Recognition of a helical site on a relaxase domain by a minibinder

A helical surface that mixes small, aliphatic and polar side chains poses a double problem: a partner must cover exposed hydrocarbon without stranding polar groups away from water. The target here, a relaxase/mobilization nuclease domain protein from Eubacteriales, presented such a surface to an 84-residue minibinder. All structures and effects on binding were computed, and none was checked by experiment.

Target sequence: MLEEKAAAATAHHNELSAQIKAAEKRMAEIAVLRTHIINYAKTREIYVAYRQAGYSKKFCQEHEAEILLHQAAKNAFDDMGVKKLPKVRELQTEYAKLLEEKKKIYAEYRRSREEMRELLTAKANVDRLLKMDEEQKQEKEKDHDQR

Starting binder: SEEEIRAIIEVFRRVLGKPAGRKLFRAMGNSDEEIDRYARLLEDFEEAGGKDLAALLADPDFQELLQIYAKQGPALLLWVAQHQ

In silico complex, binder last:
């Protein structure tokens, strides 16, 4: 009974923790992807001009930061496996939805953590009392058998 | 891990230590005031012996640098590779 309730509370808490972690992971991925999409778009004209200049070292020196941001964004898309760039607005909408979902889950997560801790503490106290009673019984049986 | 944090610190020290690296920070959207704060934070950390990572990790400016690294790491690493 108490062990079953403690296990169920622990499982519920772990499920909520996993949901929060999944939302946080996707939110972090959205933030990274959004950053690179913005960088890619902002630096496109400079990168086209760089290509038209034959990738000259002088042009690269003059526009190094922008060229580097464009190249890094492309590398990030490849590393993330993104073949078609989503719209920034769609990413912002998904992020806002995840943030609201996380806020709702976090309240229940805190309650589940407290319930889990209370039940685990109660179980530990009961287990300790039962162990003490069993040890006392065995000592009495041992003394009796040595008569 | 401590090793990972120290590697990130070194990347930022190299980038913020050169005008070309500060141009990268401006292109990423950072103000001159932010860039100066970040550079001073890392200089102060090194002048103090580079030992108190816990204090550095608690600093809001360093927390901003970690977020910048999470988002802009590919650009920062590419810059370091090109400026060896």
């Amino acid at each position: 009974m108490l062990e079953e309730k403690a296990a169920a509370a622990t499982a519920h808490h772990n499920e909520l923790s996993a949901q929060i972690k999944a939302a946080e992971k996707r939110m972090a991925e959205i933030a990274v992807l959004r950053t690179h999409i913005i960088n890619y778009a902002k630096t496109r004209e400079i990168y086209v001009a760089y290509r038209q200049a034959g990738y000259s070292k002088k042009f690269c020196q003059e526009h190094e930061a922008e060229i580097l941001l464009h190249q890094a964004a492309k590398n990030a898309f490849d590393d993330m496996g993104v073949k078609k760039l989503p719209k920034v607005r769609e990413l912002q909408t998904e992020y806002a939805k995840l943030l609201e979902e996380k806020k709702k889950i976090y309240a229940e997560y805190r309650r589940s953590r407290e319930e889990m801790r209370e039940l685990l503490t109660a179980k530990a106290n009961v287990d300790r009392l039962l162990k003490m009673d069993e040890e006392q019984k065995q000592e009495k049986e041992k003394d009796h058998d040595q008569r | 891990s401590e090793e990972e944090i120290r590697a990130i610190i070194e990347v930022f020290r190299r980038v913020l230590g050169k005008p070309a690296g500060r141009k990268l920070f401006r292109a990423m959207g950072n103000s001159d005031e932010e860039i100066d704060r970040y550079a001073r934070l890392l200089e102060d950390f090194e002048e103090a012996g580079g030992k108190d990572l816990a204090a550095l990790l608690a600093d809001p400016d360093f927390q901003e640098l970690l977020q910048i690294y999470a988002k802009q790491g590919p650009a920062l690493l590419l810059w370091v590779a090109q400026h060896q």

Initially, binder Leu24 in helix 2 rested on target Ala65 and Leu69. In binder helix 5, Lys71 and Gln72 lay against target Thr35, Pro74 against His36, and Leu78 and Trp79 against Leu68. Hydrogen bonds joined binder Lys71, Gln72 and His83 to target His36, Asn39 and Glu64, respectively. Each candidate was compared with the parent sequence, the best design up to that point. All mutations were in the binder.

(1) A27W made predicted affinity fall sharply. Ala27 had only grazed target Lys42, Ala65 and Leu69, and with tryptophan no reliable binding arrangement emerged. The indole may have been too bulky for that space. Alanine was kept.

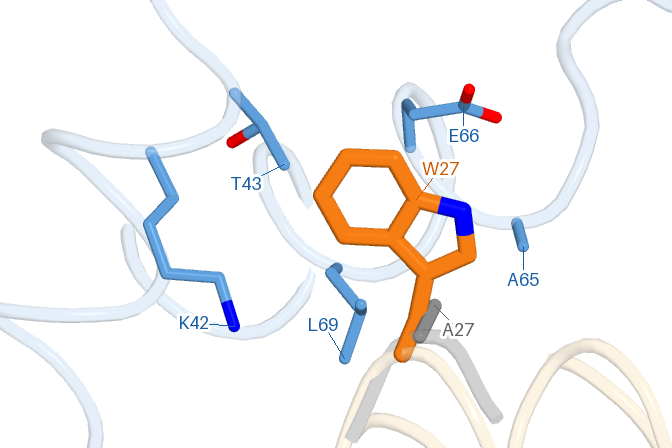
A27W near target Lys42, Ala65 and Leu69, with the old side chain in gray, the new one in orange and target residues in blue. Throughout, dashed lines are the polar contacts of just the one model drawn; the text counts only contacts that most of the models share.

(2) K71W left predicted affinity essentially unchanged. Lysine had lain against target Thr35 and made a backbone hydrogen bond with His36. Tryptophan covered Ala31 as well as Thr35 but lacked that bond, so gain and loss may have cancelled. The mutation was not adopted.

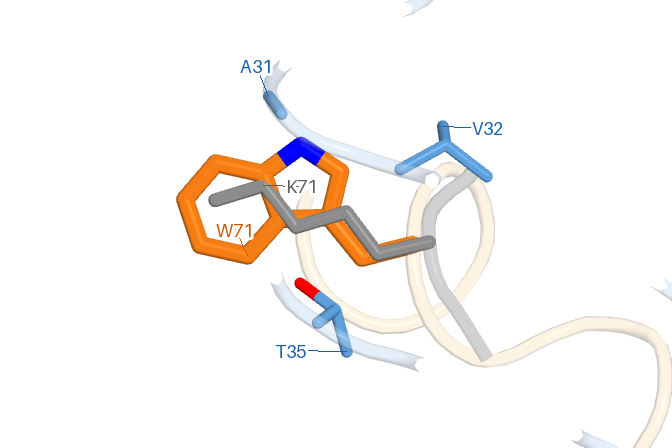
K71W beside target Ala31, Val32 and Thr35.

(3) With Q72T, predicted affinity decreased. Glutamine had packed against target Thr35 and hydrogen-bonded to Asn39, whereas threonine merely brushed these residues and His36. Although still polar, it was probably too short to reach its partner. Gln72 stayed.

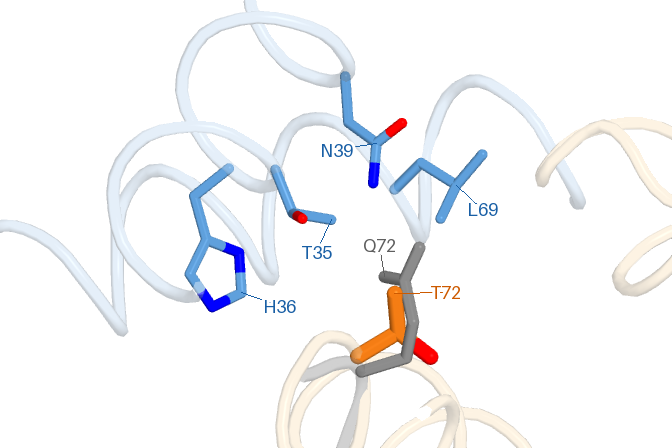
Q72T with target Thr35, His36, Asn39 and Leu69.

(4) K23S+L24G+L78I was far inferior by the score and could not be placed reliably on the target. Lys23 had been peripheral, but Leu24 had covered target Ala65 and Leu69, and Leu78 had met Leu68. Glycine removes a side chain and loosens helices, making L24G a plausible cause, though it was not tested alone. The parent sequence stood.

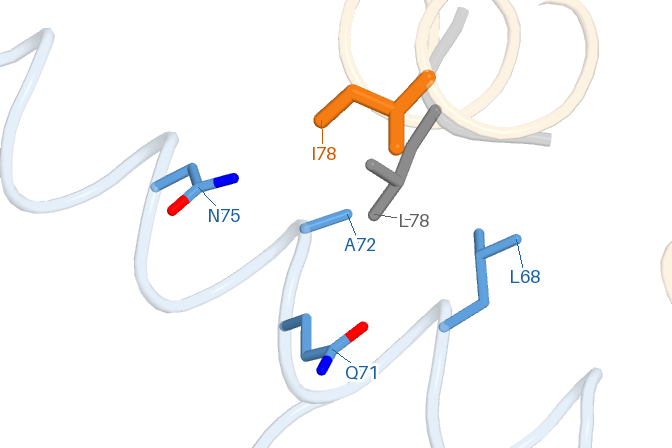
L78I near target Leu68, Gln71, Ala72 and Asn75, with the variant laid onto the earlier design's pose.

(5) L78E had little effect on predicted affinity. Glutamate still lay against target Leu68, presumably through its methylene groups. Elsewhere, binder Gln72 lost its hold on target Thr35 and Asn39, and binder Pro74 left His36; the contacts did not explain why this cost so little. Leucine was retained.

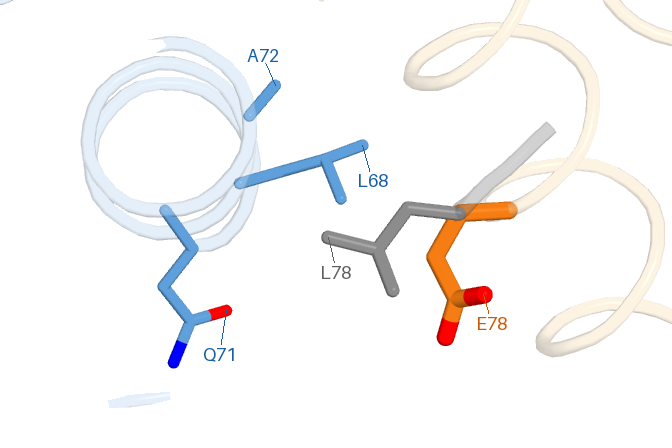
L78E beside target Leu68, Gln71 and Ala72.

(6) A20S was predicted to stabilize the complex. Serine, like alanine, made only glancing contact with target Glu64, while binder Pro74 gained packing against target Ala72. A hydroxyl suits a position near a carboxylate, but no hydrogen bond appeared, and a small adjustment of the binder's seating may have been responsible. This candidate became the parent sequence.

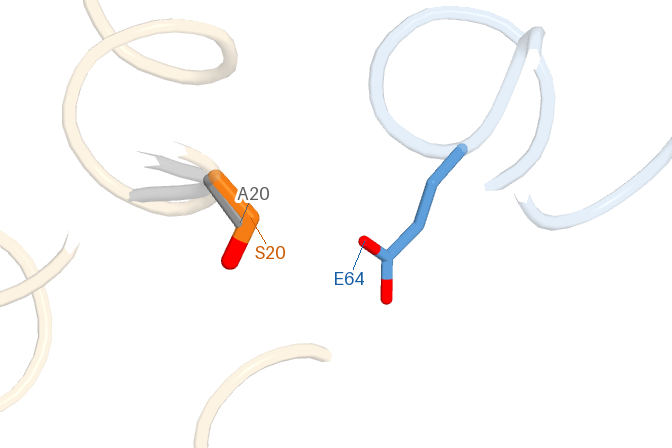
A20S near target Glu64.

(7) Predicted affinity held level with E43R. Neither glutamate nor arginine at this helix 3 position touched the target consistently, which probably explained the tolerance of a charge reversal. Glu43 remained.

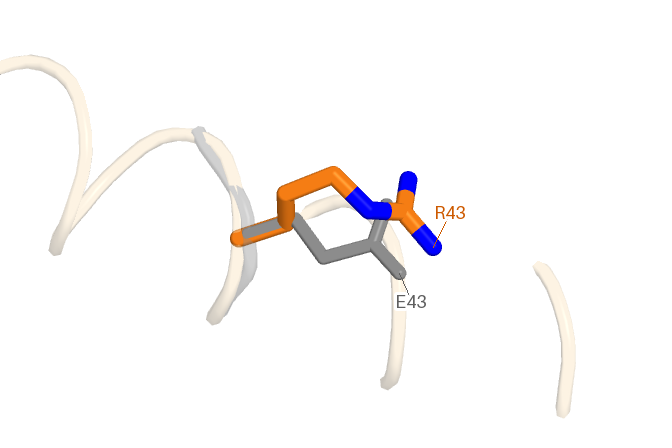
E43R, with no target residue close enough to be drawn.

(8) K71L raised predicted affinity. Where lysine had packed only against target Thr35, leucine also covered Ala31 and Val32, and it preserved the backbone hydrogen bond with His36. A branched aliphatic side chain appeared to match this methyl-rich patch, adding coverage without the sacrifice seen with tryptophan. Leu71 joined Ser20 in the parent sequence.

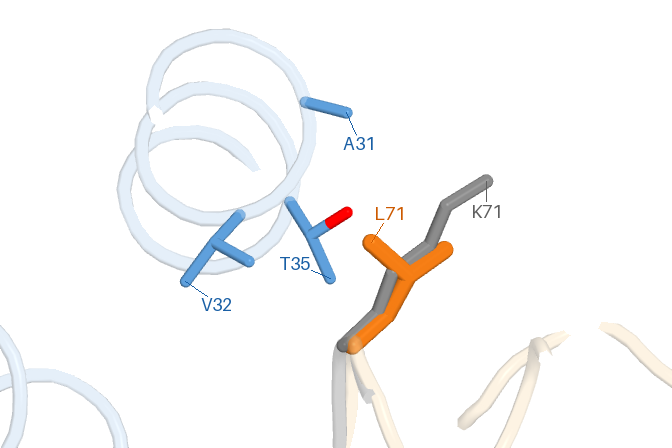
K71L against target Ala31, Val32 and Thr35.

(9) For K23L+L24K+L71R, predicted affinity fell steeply, and no dependable complex was modeled. Besides replacing the peripheral Lys23, the candidate put charges in place of the leucines that had covered target Ala65 and Leu69 and the patch around Val32. That probably disfavored burial, although lysine had been accommodated at binder position 71 and the individual effects were unresolved. It was discarded.

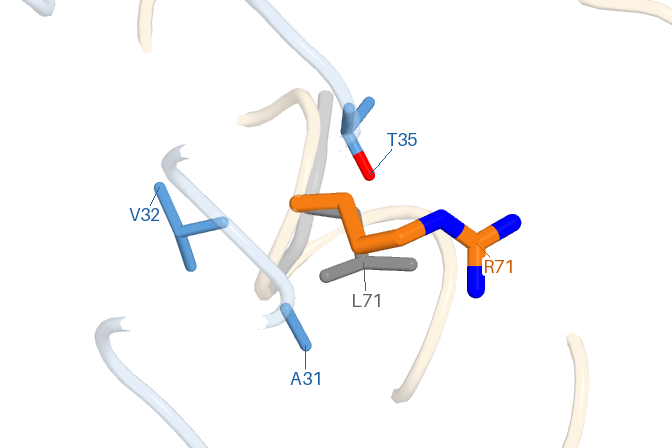
L71R near target Ala31, Val32 and Thr35, with the variant laid onto the earlier design's pose.

(10) L24E+P74I+Q82H was predicted to destabilize the complex severely, and its position on the target was uncertain. Previously, Leu24 had rested on target Ala65 and Leu69, Pro74 had met His36 and Ala72, and Gln82 had skimmed Glu64 and Leu68. A carboxylate would poorly replace leucine on a nonpolar surface, but the other mutations could also have contributed. None was kept.

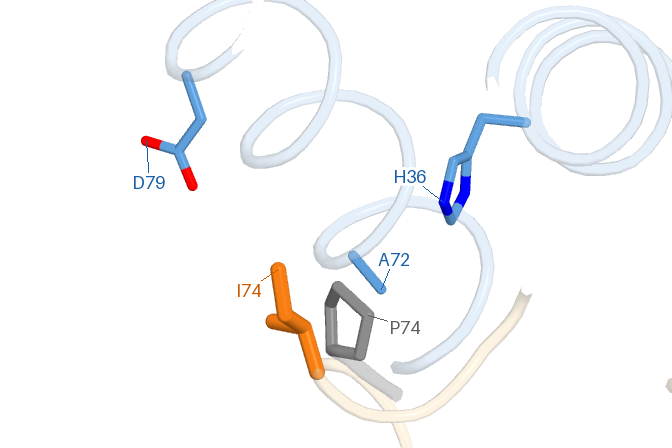
P74I near target His36, Ala72 and Asp79, with the variant laid onto the earlier design's pose.

(11) A27F+L78F+Q82W was much inferior by the score, despite new contacts. Phe27 kept the backbone hydrogen bond that Ala27 now made with target Lys42 and added packing against Ala65 and Glu66. Phe78 extended leucine's contacts with target Leu68, Gln71 and Ala72 to Asn75, and Trp82, unlike glutamine, settled against Cys60 and Glu64. However, binder Leu71 lost target Thr35, and binder Pro74 lost Ala72. Together the rings may have wedged helix 5 out of position. The parent sequence was unchanged.

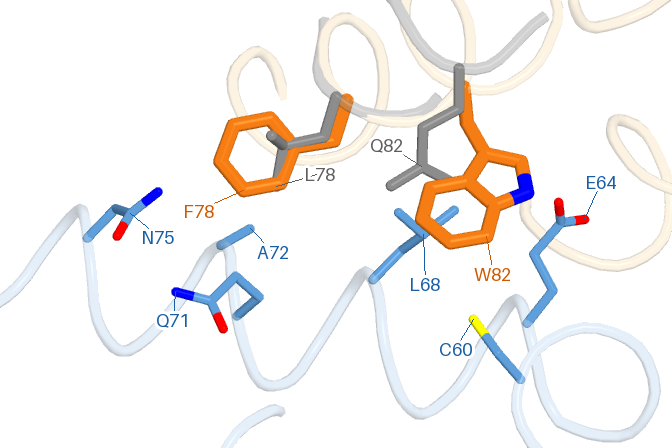
L78F+Q82W with target Cys60, Glu64, Leu68, Gln71, Ala72 and Asn75.

(12) L77N scarcely altered predicted affinity. Neither side chain engaged the target steadily, which may explain why a polar replacement was tolerated. Binder Pro74 lost packing with target Ala72, and binder Leu78 with Gln71, at no evident cost. The candidate was set aside.

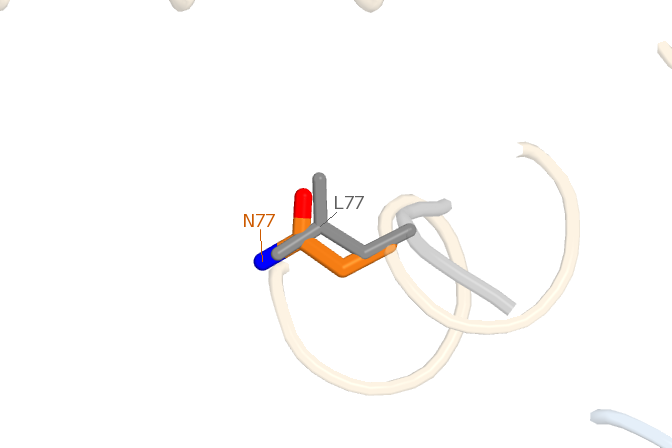
L77N, with no target residue near enough to be shown.

(13) K23F+L71F+A75G brought a large decrease in predicted affinity. The binder adopted a different pose: Phe71 left leucine's patch for target Arg34, Val88, Leu91 and Gln92, while Phe23 met Tyr40, Ala41 and Arg44 instead of lying near Ala65. Position 75, formerly close to target Leu68, Leu69 and Ala72, only grazed Ile38. The new aromatic contacts apparently could not replace the original fit, and no single mutation could be blamed. The candidate was dropped.

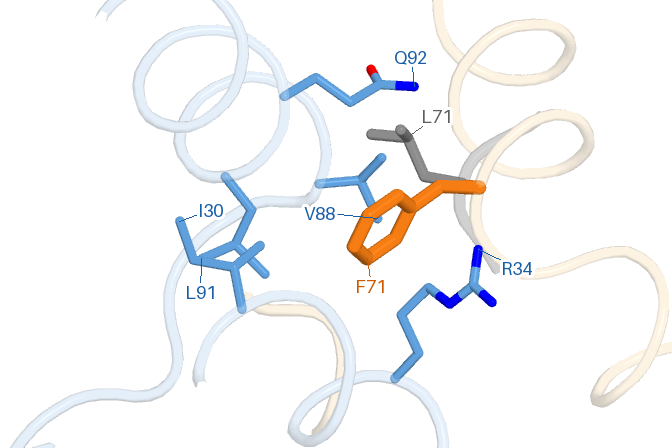
L71F with target Ile30, Arg34, Val88, Leu91 and Gln92, the old binder being laid onto the new pose.

(14) I9V was neutral by the score. This helix 1 position had no persistent target contact before or after losing a methyl group. Binder Leu78 again slipped from target Gln71, suggesting that this contact mattered little. Ile9 was kept.

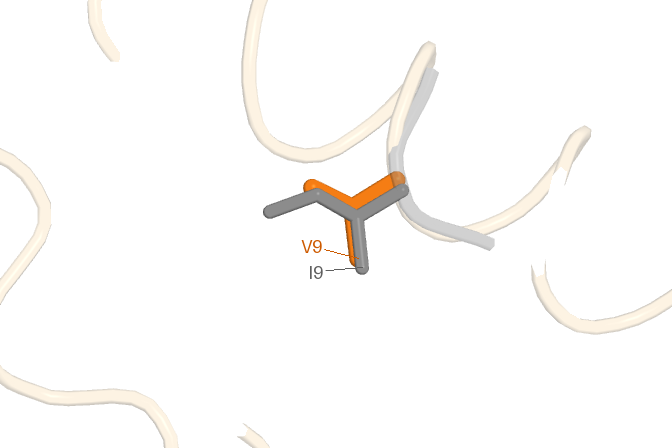
I9V, with no target residue within drawing distance.

(15) Predicted affinity increased with F12V+P74A+L77N. Positions 12 and 77 made no steady target contact in either form. Pro74 had packed against target His36 and Ala72, whereas alanine only brushed these and Ala76; meanwhile, binder Leu24 gained target Leu68. Smaller side chains may have let the helices settle differently. L77N alone had been neutral, but the credit could not be apportioned within the combination. All three mutations entered the parent sequence.

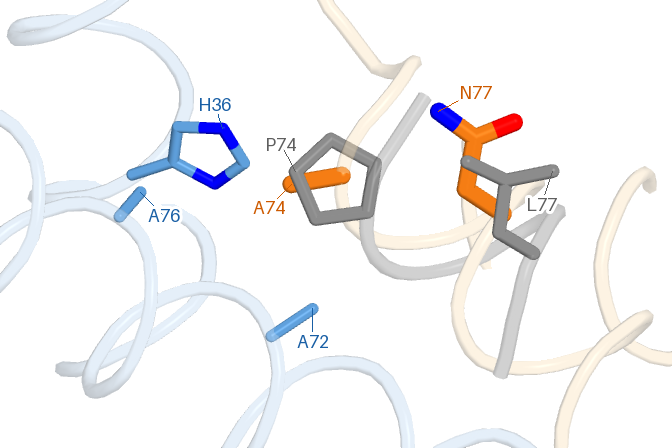
P74A+L77N with target His36, Ala72 and Ala76.

(16) L78H lowered predicted affinity. Histidine kept leucine's contact with target Leu68, but exchanged packing against Gln71 and Ala72 for a hydrogen bond to Gln71. Binder Leu71 also lost target Thr35. Since glutamate had been tolerated in an earlier parent sequence, polarity alone was an unlikely explanation; the rigid ring may have fitted less well. Leu78 stayed.

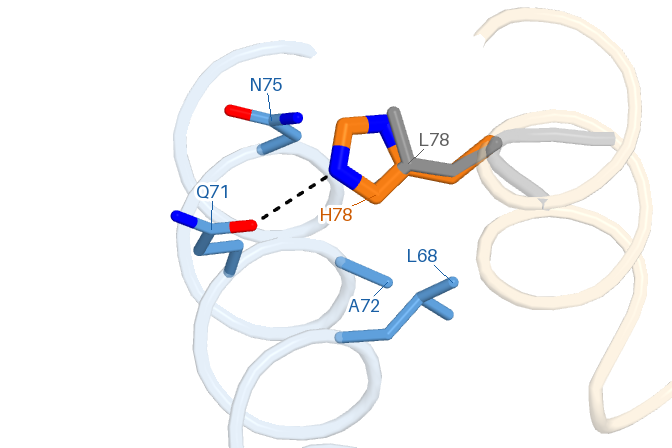
L78H beside target Leu68, Gln71, Ala72 and Asn75.

The best design was candidate 15, carrying F12V+A20S+K71L+P74A+L77N. Its predicted affinity was far above that of the starting binder, and its interface was modeled with confidence.

Final binder: SEEEIRAIIEVVRRVLGKPSGRKLFRAMGNSDEEIDRYARLLEDFEEAGGKDLAALLADPDFQELLQIYALQGAALNLWVAQHQ

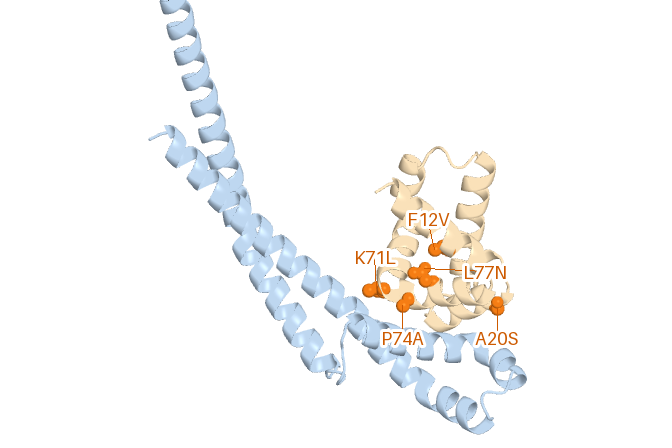
The final complex, with the target in pale blue, the binder in pale orange and side chains that differ from the start as orange spheres.

For this target, the predictions favored aliphatic coverage of two patches. Binder Leu71 covered target Ala31, Val32 and Thr35. Binder Leu24 covered target Ala65, Leu68 and Leu69, with binder Leu78 and Trp79 also meeting Leu68. Polar support came from binder Gln72, long enough to reach target Asn39, from a backbone hydrogen bond between binder Ala27 and target Lys42, and from binder His83 bonding to target Glu64, although Trp79 and His83 were never varied. Serine was preferred to alanine at binder position 20, and Ala74 was favored in combination with Val12 and Asn77.

The predictions argued against tryptophan at binder position 27, threonine at 72, histidine at 78 and several added aromatic rings at once. Glycine or a charge at position 24 also appeared unfavorable, though each was tested only alongside other mutations.